The target is a putative phosphohistidine phosphatase of the SixA family, from Oceanospirillales.

Target sequence: MKLYLIRHGTAEAGAADDMNRNLTARGESQARGAANWLAKNIKGSVSLWVSPYLRTQQTAAPIAKALGIDIVDHQCLQPEMTPQKVVDELCQEQKNIILVTHLPLVGRLASLLTEGAIFDQPWSPAEIWQLEGDVFAAGCLTNTDVWYPVLDEG

Starting minibinder sequence: DRYFVLKTIQRLGYESSSASDWVRRVEDYLNRAPSLSAREKRNILAQAREVAAASLAGIRDLAKAAGPSKTSAPDGGISAEDLRDWFDP

In silico complex, binder last:
Amino acid sequence: MKLYLIRHGTAEAGAADDMNRNLTARGESQARGAANWLAKNIKGSVSLWVSPYLRTQQTAAPIAKALGIDIVDHQCLQPEMTPQKVVDELCQEQKNIILVTHLPLVGRLASLLTEGAIFDQPWSPAEIWQLEGDVFAAGCLTNTDVWYPVLDEG
Amino acid sequence: DRYFVLKTIQRLGYESSSASDWVRRVEDYLNRAPSLSAREKRNILAQAREVAAASLAGIRDLAKAAGPSKTSAPDGGISAEDLRDWFDP
């Protein structure tokens, strides 16, 4: 089984209404790049689990379109949730899943699934980790591929 | 490569106890980064200091620093907005 961990793309700065911050134009471009990569790399069925925050929904929209699948809202993918709560929902599943979530959760979830311990893993906007294993449980997955958006040439 | 520089600076943020500690760690890293020019090092450090100075509550609030920087990094270099973006929840 395959699991794809994705952090949302670059979002607008602003304090007034965090849940409704939009992606920037850069963030939208990053999301299209993520969708293109996923469309080339995924064969067969996959479910798309997304945090209810606007920036994660906007990141997932081109993915949903490219793969012809629906977004499924998951409250456990919100920024302040624990990685163990996500694993509790994942361990019941026997299918390929894409997760679109936030820092710090995405990095902590990756660490828990691949290393069996929770620590902060650095993660760029819209970066994708492909994880593989027989069960979605602590320490049971291997990181088999990574995609990240091309940054401006330095 | 900007990706690996930004990844390292992000990792240093997770290891730091305060915004000022983060700036010190970034400076130490830059002093040991043989692939970066002196100009690049000065720019990255200046941008990190701008982000840290705008922080209201320490390292975990770096992404909440006040609006866009007063200038974009020249020549497409690493900007304060890039640094803030890499910590954004």

All structures and binding effects described here were predicted by computer, and none was measured.

## Mutant 1: Arg84→His/Phe87→Met

Both changes fell in the binder's helix 4, where Arg84 had no stable target contact and Phe87 grazed the target's Arg7 and Leu103. The pair was expected to hurt binding severely relative to the baseline, the best design so far. His84 packed against target Ala13, while Met87 brushed only Arg7. These small differences did not explain so large a setback.

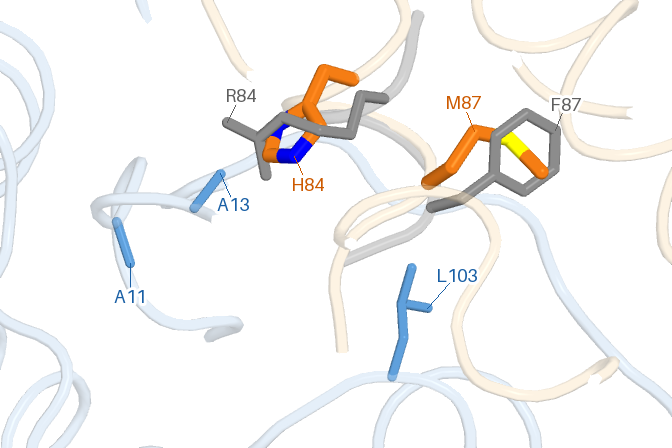
Arg84→His/Phe87→Met near target Ala11, Ala13 and Leu103, with old side chains gray, new ones orange and target residues blue. Here and below, any dashes link polar atoms that lie close in one sampled model; the text follows the consensus of the predictions, so the two can differ.

## Mutant 2: Asp85→Ser/Asp88→Gly

Asp85, in helix 4, packed against and hydrogen-bonded to target Thr10. Asp88, in the tail beyond it, formed a salt bridge with target Arg21, and both made backbone hydrogen bonds to target Arg7. Replacing them was expected to hurt badly. The mutant could not be placed reliably on the target, perhaps because it had shed two negative charges facing an arginine-rich surface.

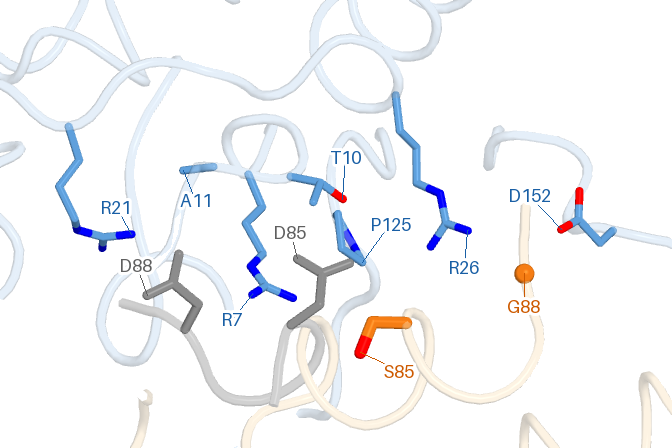
Asp85→Ser/Asp88→Gly laid onto the baseline's pose, near target Arg7, Thr10 and Arg21.

## Mutant 3: Gln10→Ala

Gln10, in helix 1, lay against target Pro122 and hydrogen-bonded to the backbone of target Trp123. The change was expected to help, and this mutant became the baseline. Ala10 hardly reached Pro122, but the binder's Tyr14 and Trp86 now packed on that proline. Binder Asp85 replaced Trp86 against target Pro125, and binder Tyr3 left target Ser124. The smaller side chain probably let the aromatic rings settle around Pro122, outweighing the lost hydrogen bond.

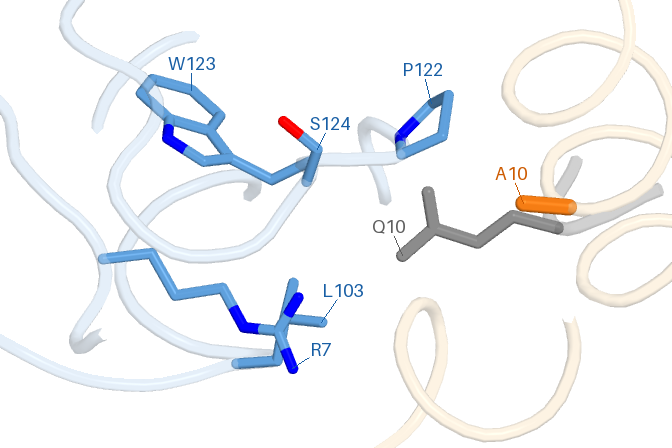
Gln10→Ala beside target Pro122, Trp123 and Ser124.

## Mutant 4: Thr71→Val/Trp86→Arg

Thr71 sat in a loop with no lasting target contact, whereas Trp86, in helix 4, rested on the target's Pro122, Trp123 and Ser124. Together the changes were expected to hurt greatly. No dependable binding pose emerged. Arg86 was the likelier cause, since it put a flexible, charged chain where a broad ring had packed.

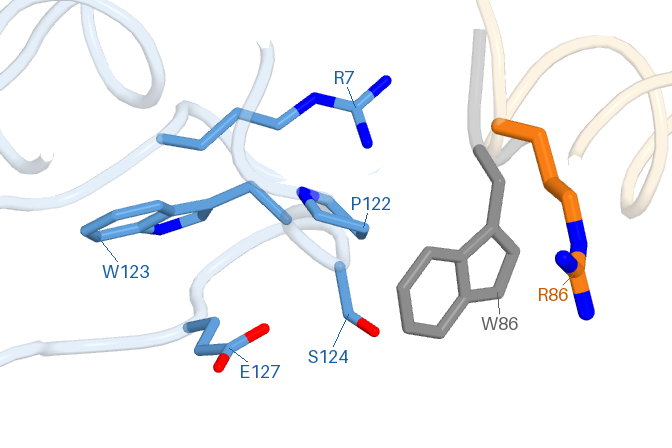
Trp86→Arg near target Arg7, Pro122, Trp123 and Ser124.

## Mutant 5: Trp86→Phe/Asp88→Tyr

This mutant altered both Trp86, on the target's Pro122–Ser124 stretch, and Asp88, the partner of target Arg21. It was expected to hurt binding heavily. Phe86 kept all three packing partners. Tyr88 retained the backbone bond to target Arg7 and leaned on target Ala13, but lost the salt bridge, while binder Asp85 stopped packing on target Thr10. The missing charge was a plausible cause, although the smaller ring at 86 may have contributed.

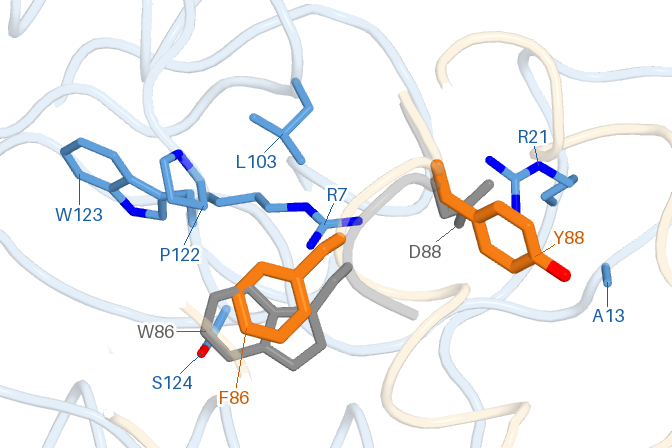
Trp86→Phe/Asp88→Tyr near target Arg7, Ala13, Arg21 and Pro122–Ser124.

## Mutant 6: Tyr14→Lys

Tyr14, in helix 1, packed against the target's Asp120 and Pro122. Lysine here was expected to hurt sharply. It still lay against Asp120, but formed no salt bridge and lost Pro122. Aromatic rings stack well on proline, and a nearby opposite charge apparently could not replace that fit.

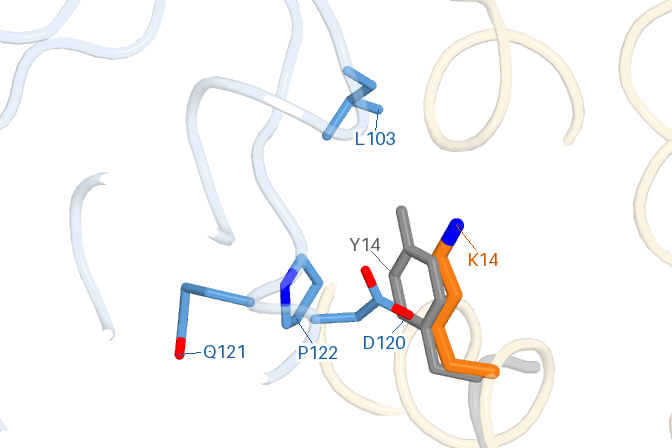
Tyr14→Lys beside target Asp120, Gln121 and Pro122.

## Mutant 7: Leu6→Phe

In the baseline, Leu6 of helix 1 made a hydrophobic contact with target Leu151. The change was expected to hurt. Phe6 packed on the same leucine and found no further partner, so the contacts offered no clear explanation. The rigid ring may simply have fitted less well.

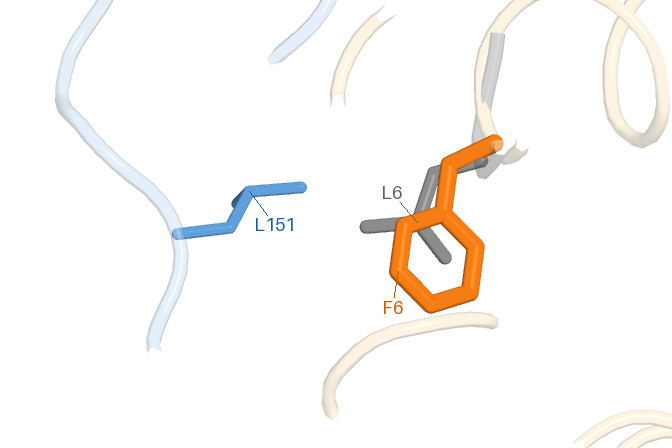
Leu6→Phe next to target Leu151.

## Mutant 8: Pro89→Thr

Pro89, the binder's last residue, made backbone hydrogen bonds to the target's His8, Arg21 and Arg55. Threonine was expected to make little difference, and the baseline kept proline. Thr89 preserved the bonds to His8 and Arg55, traded Arg21 for target His102, and packed on target Leu103. Because this position bonded through its main chain, the side chain probably mattered less.

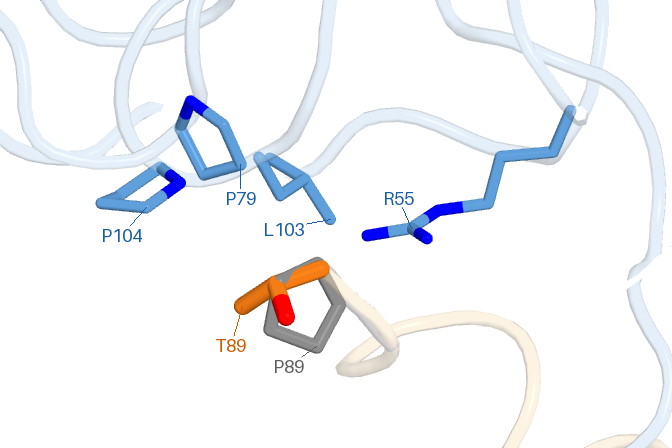
Pro89→Thr near target Arg55, Pro79 and Leu103.

## Mutant 9: Arg60→Met/Phe87→Ile

Arg60, in a loop, had no persistent contact, though in the starting design it had been near the like-charged target Arg108. Phe87 lightly touched target Arg7 and Leu103. The combination was expected to hurt. Met60 found no partner and Ile87 kept both light contacts, while binder Arg2 and Arg11 gained contacts with target Leu151 and Gln121, respectively. None of this explained the decline, though both mutants lacking Phe87 had fared poorly.

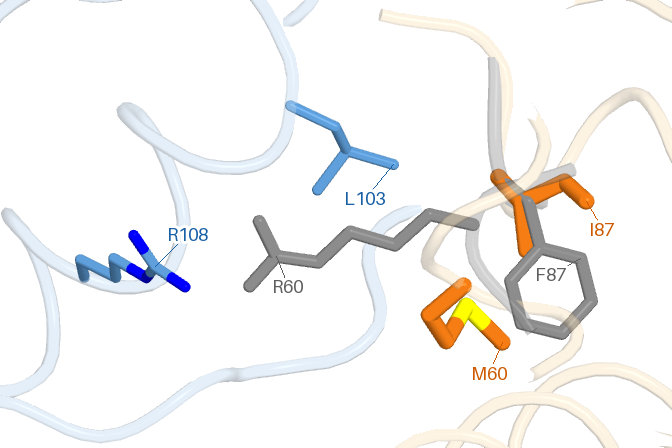
Arg60→Met/Phe87→Ile with target Leu103 and Arg108.

## Mutant 10: Trp86→Gln

Here Trp86, which covered target Pro122, Trp123 and Ser124, was changed alone. Glutamine was expected to hurt by a wide margin. It hydrogen-bonded to Ser124 but lost the packing on all three residues. Binder Ala10 moved against Pro122 and binder Glu81 gained a salt bridge to target Arg26, yet these seemed poor compensation for the indole ring's broad surface.

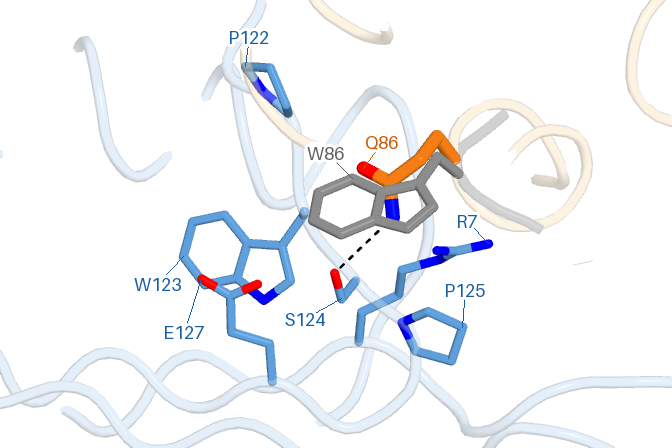
Trp86→Gln beside target Pro122, Trp123 and Ser124.

## Mutant 11: Asp82→Pro

Asp82, in helix 4, formed a salt bridge with target Arg26. A proline there was expected to hurt severely. The mutant's position on the target became uncertain. Proline removed the charge and, lacking a backbone amide hydrogen, may also have distorted the helix carrying Asp85 and Trp86.

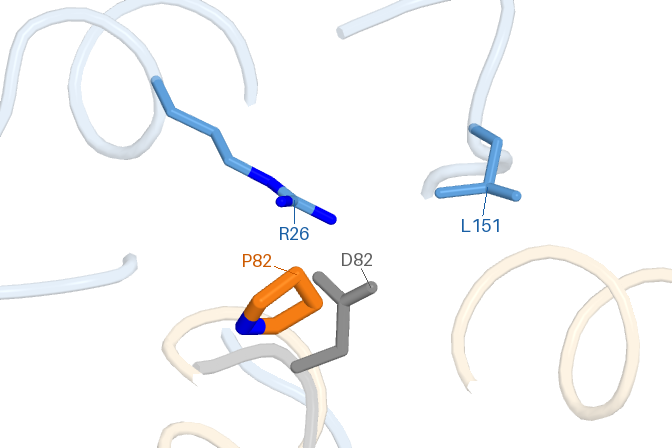
Asp82→Pro near target Arg26 and Leu151.

## Mutant 12: Ala10→Val/Asp85→Thr

Ala10 only skimmed target Pro122, while Asp85 bonded to target Arg7 and Thr10 and packed on Thr10 and Pro125. These changes were expected to hurt. Val10 packed on Pro122 and binder Arg11 gained a hydrogen bond to target Gln121, but Thr85 kept only the backbone bond to Arg7. Either the lost aspartate contacts or renewed bulk at position 10 could have been responsible.

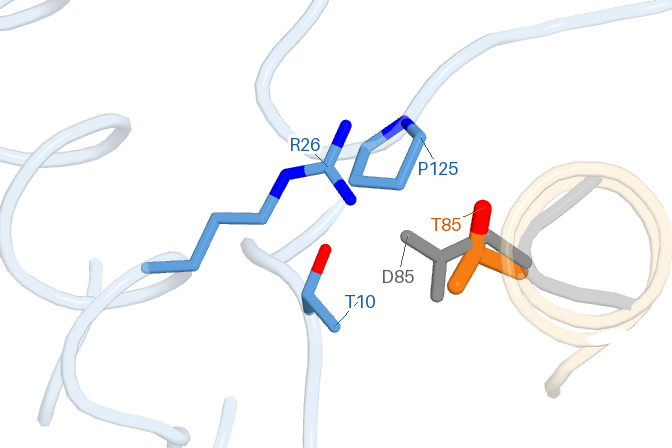
Asp85→Thr near target Thr10, Arg26 and Pro125.

## Mutant 13: Tyr14→Phe/Asp82→Pro

Tyr14 lay on target Asp120 and Pro122, and Asp82 paired with target Arg26. Changing both was expected to hurt considerably, and no trustworthy pose was found. Since Pro82 alone had done the same, this mutant revealed little about whether Tyr14 needed its hydroxyl.

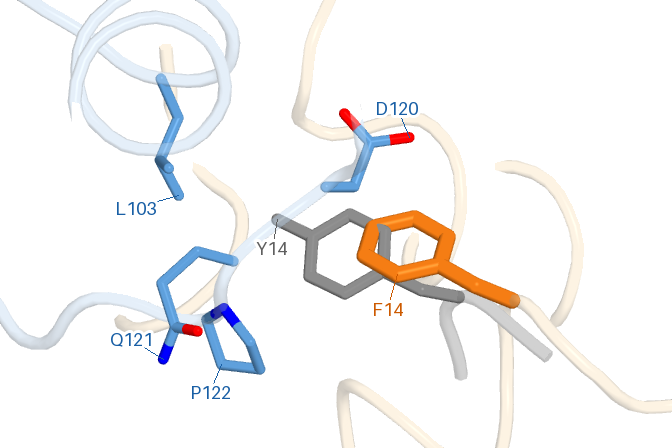
Tyr14→Phe near target Asp120, Gln121 and Pro122.

## Mutant 14: Tyr14→Asn/Asp88→Gly

These changes replaced the binder's ring on target Asp120 and Pro122 and its charged partner for target Arg21. They were expected to hurt a great deal. The predicted docking was again unreliable, plausibly because helix 1 and the tail had each lost an anchor.

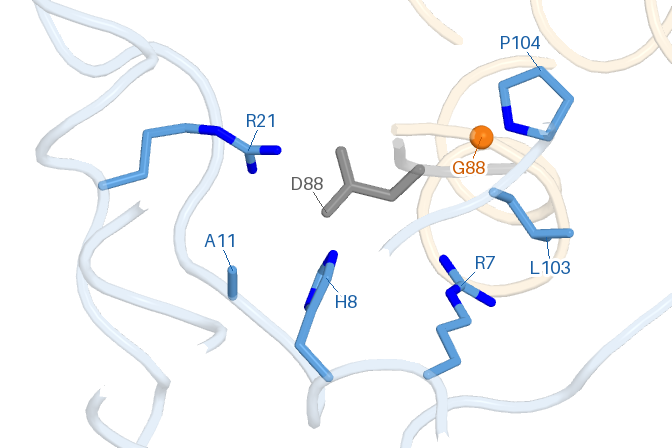
Asp88→Gly near target Arg7, His8 and Arg21.

## Mutant 15: Ala63→Gly/Ser79→Thr

Ala63 and Ser79 both lay in binder loop regions, without stable contact with the target. The pair was expected to help, and joined Ala10 in the new baseline. Neither new residue engaged the target, so contacts did not account for the gain. Glycine might have eased a turn, or threonine steadied the approach to helix 4, but neither was tested alone.

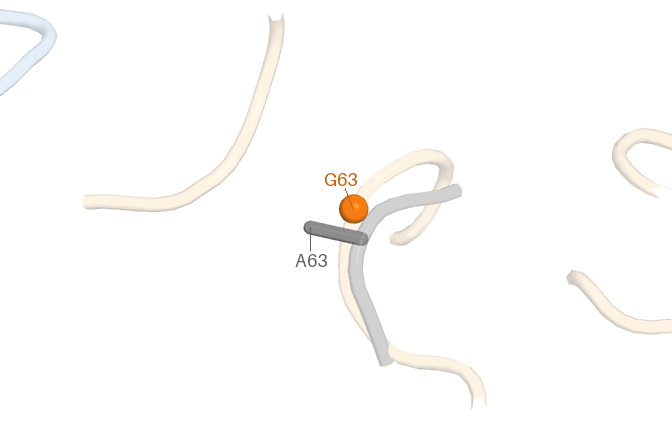
Ala63→Gly, with no target residue close enough to be drawn.

## Mutant 16: Ala10→Gln/Ala19→Leu

Ala10 sat at the edge of target Pro122, and Ala19, in helix 2, had no steady partner on the target. This mutant was expected to hurt. Leu19 made no lasting contact, while Gln10 regained its packing on Pro122 and its bond to the target's Trp123 backbone. Binder Trp86 slid from Pro122 back to Pro125, which binder Asp85 left, and binder Asp1 lost a hydrogen bond to target Tyr148. This largely reversed mutant 3, suggesting that glutamine crowded Trp86, although Leu19 may have played a part.

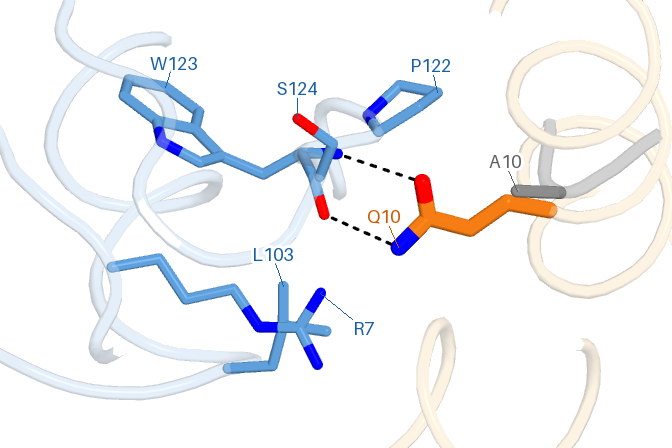
Ala10→Gln beside target Pro122, Trp123 and Ser124.

## Mutant 17: Arg2→Ser/Trp86→Asn

Arg2, in helix 1, glanced off target Leu151 and Asp152, and Trp86 packed along target Pro122–Ser124. The changes were expected to hurt badly. Ser2 just reached Leu151, and Asn86 only brushed target Arg7, Leu103, Trp123 and Ser124. As in mutant 10, binder Glu81 paired with target Arg26, but the lost tryptophan packing probably dominated.

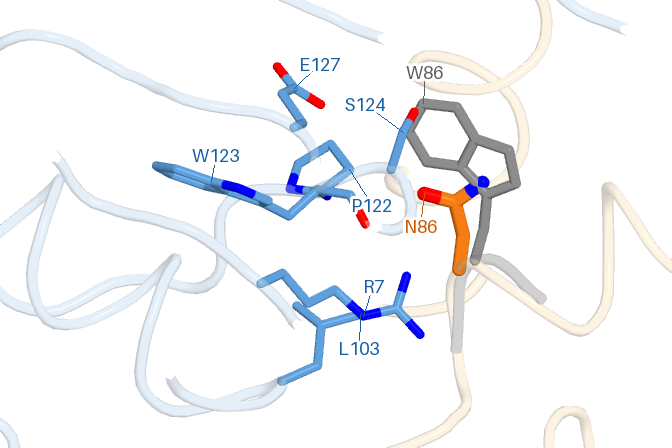
Trp86→Asn near target Arg7, Leu103 and Pro122–Ser124.

## Mutant 18: Tyr14→Arg/Asp88→Trp

Before these changes, Tyr14 packed on target Asp120 and Pro122, and Asp88 bonded to target Arg7 and Arg21. The result was expected to hurt binding greatly. Arg14 packed on Asp120 and hydrogen-bonded to its backbone but, like lysine, missed Pro122. Trp88 kept the backbone bond to Arg7 and lay against Arg21 without a salt bridge. Either loss could have driven the decline.

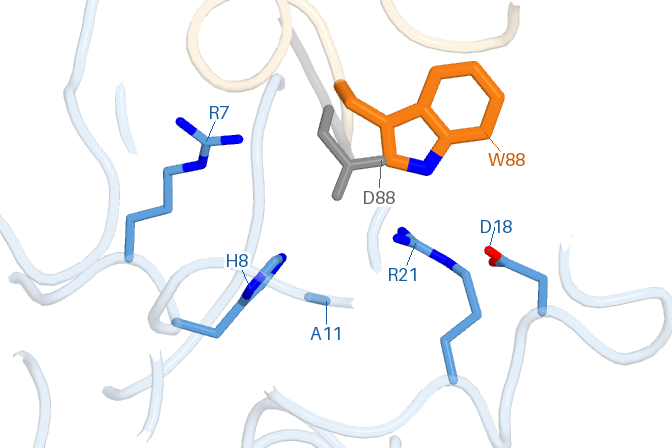
Asp88→Trp near target Arg7, Asp18 and Arg21.

## What the predictions favored

The best design was mutant 15, carrying Gln10→Ala/Ala63→Gly/Ser79→Thr. It was predicted to bind far better than the starting design, with a confidently modelled interface.

Final sequence: DRYFVLKTIARLGYESSSASDWVRRVEDYLNRAPSLSAREKRNILAQAREVAAASLAGIRDLGKAAGPSKTSAPDGGITAEDLRDWFDP

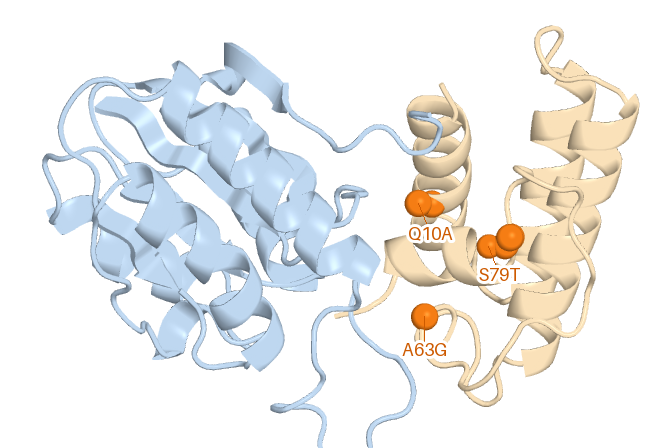
The final complex, with the target pale blue, the binder pale orange and side chains that differ from the start shown as orange spheres.

On the target's Asp120–Ser124 stretch, the predictions favored aromatic rings at binder positions 14 and 86, here tyrosine and tryptophan, with a small alanine at 10 apparently leaving them room around Pro122. Helix 1 added support through Lys7 and Arg11 on that proline, Tyr3 on target Glu127 and Tyr148, and Leu6 on target Leu151.

On the target's basic surface, they favored aspartates at binder positions 82, 85 and 88, meeting target Arg26, Thr10 and Arg21, respectively, although the evidence for 85 and 88 came only from paired changes. Position 89 bonded through its backbone and accepted proline or threonine.

The predictions argued against polar or charged replacements for the two rings, loss of the aspartates, proline at 82, phenylalanine at 6 and, less certainly, replacement of Phe87. New contacts seldom made up for losing an existing anchor.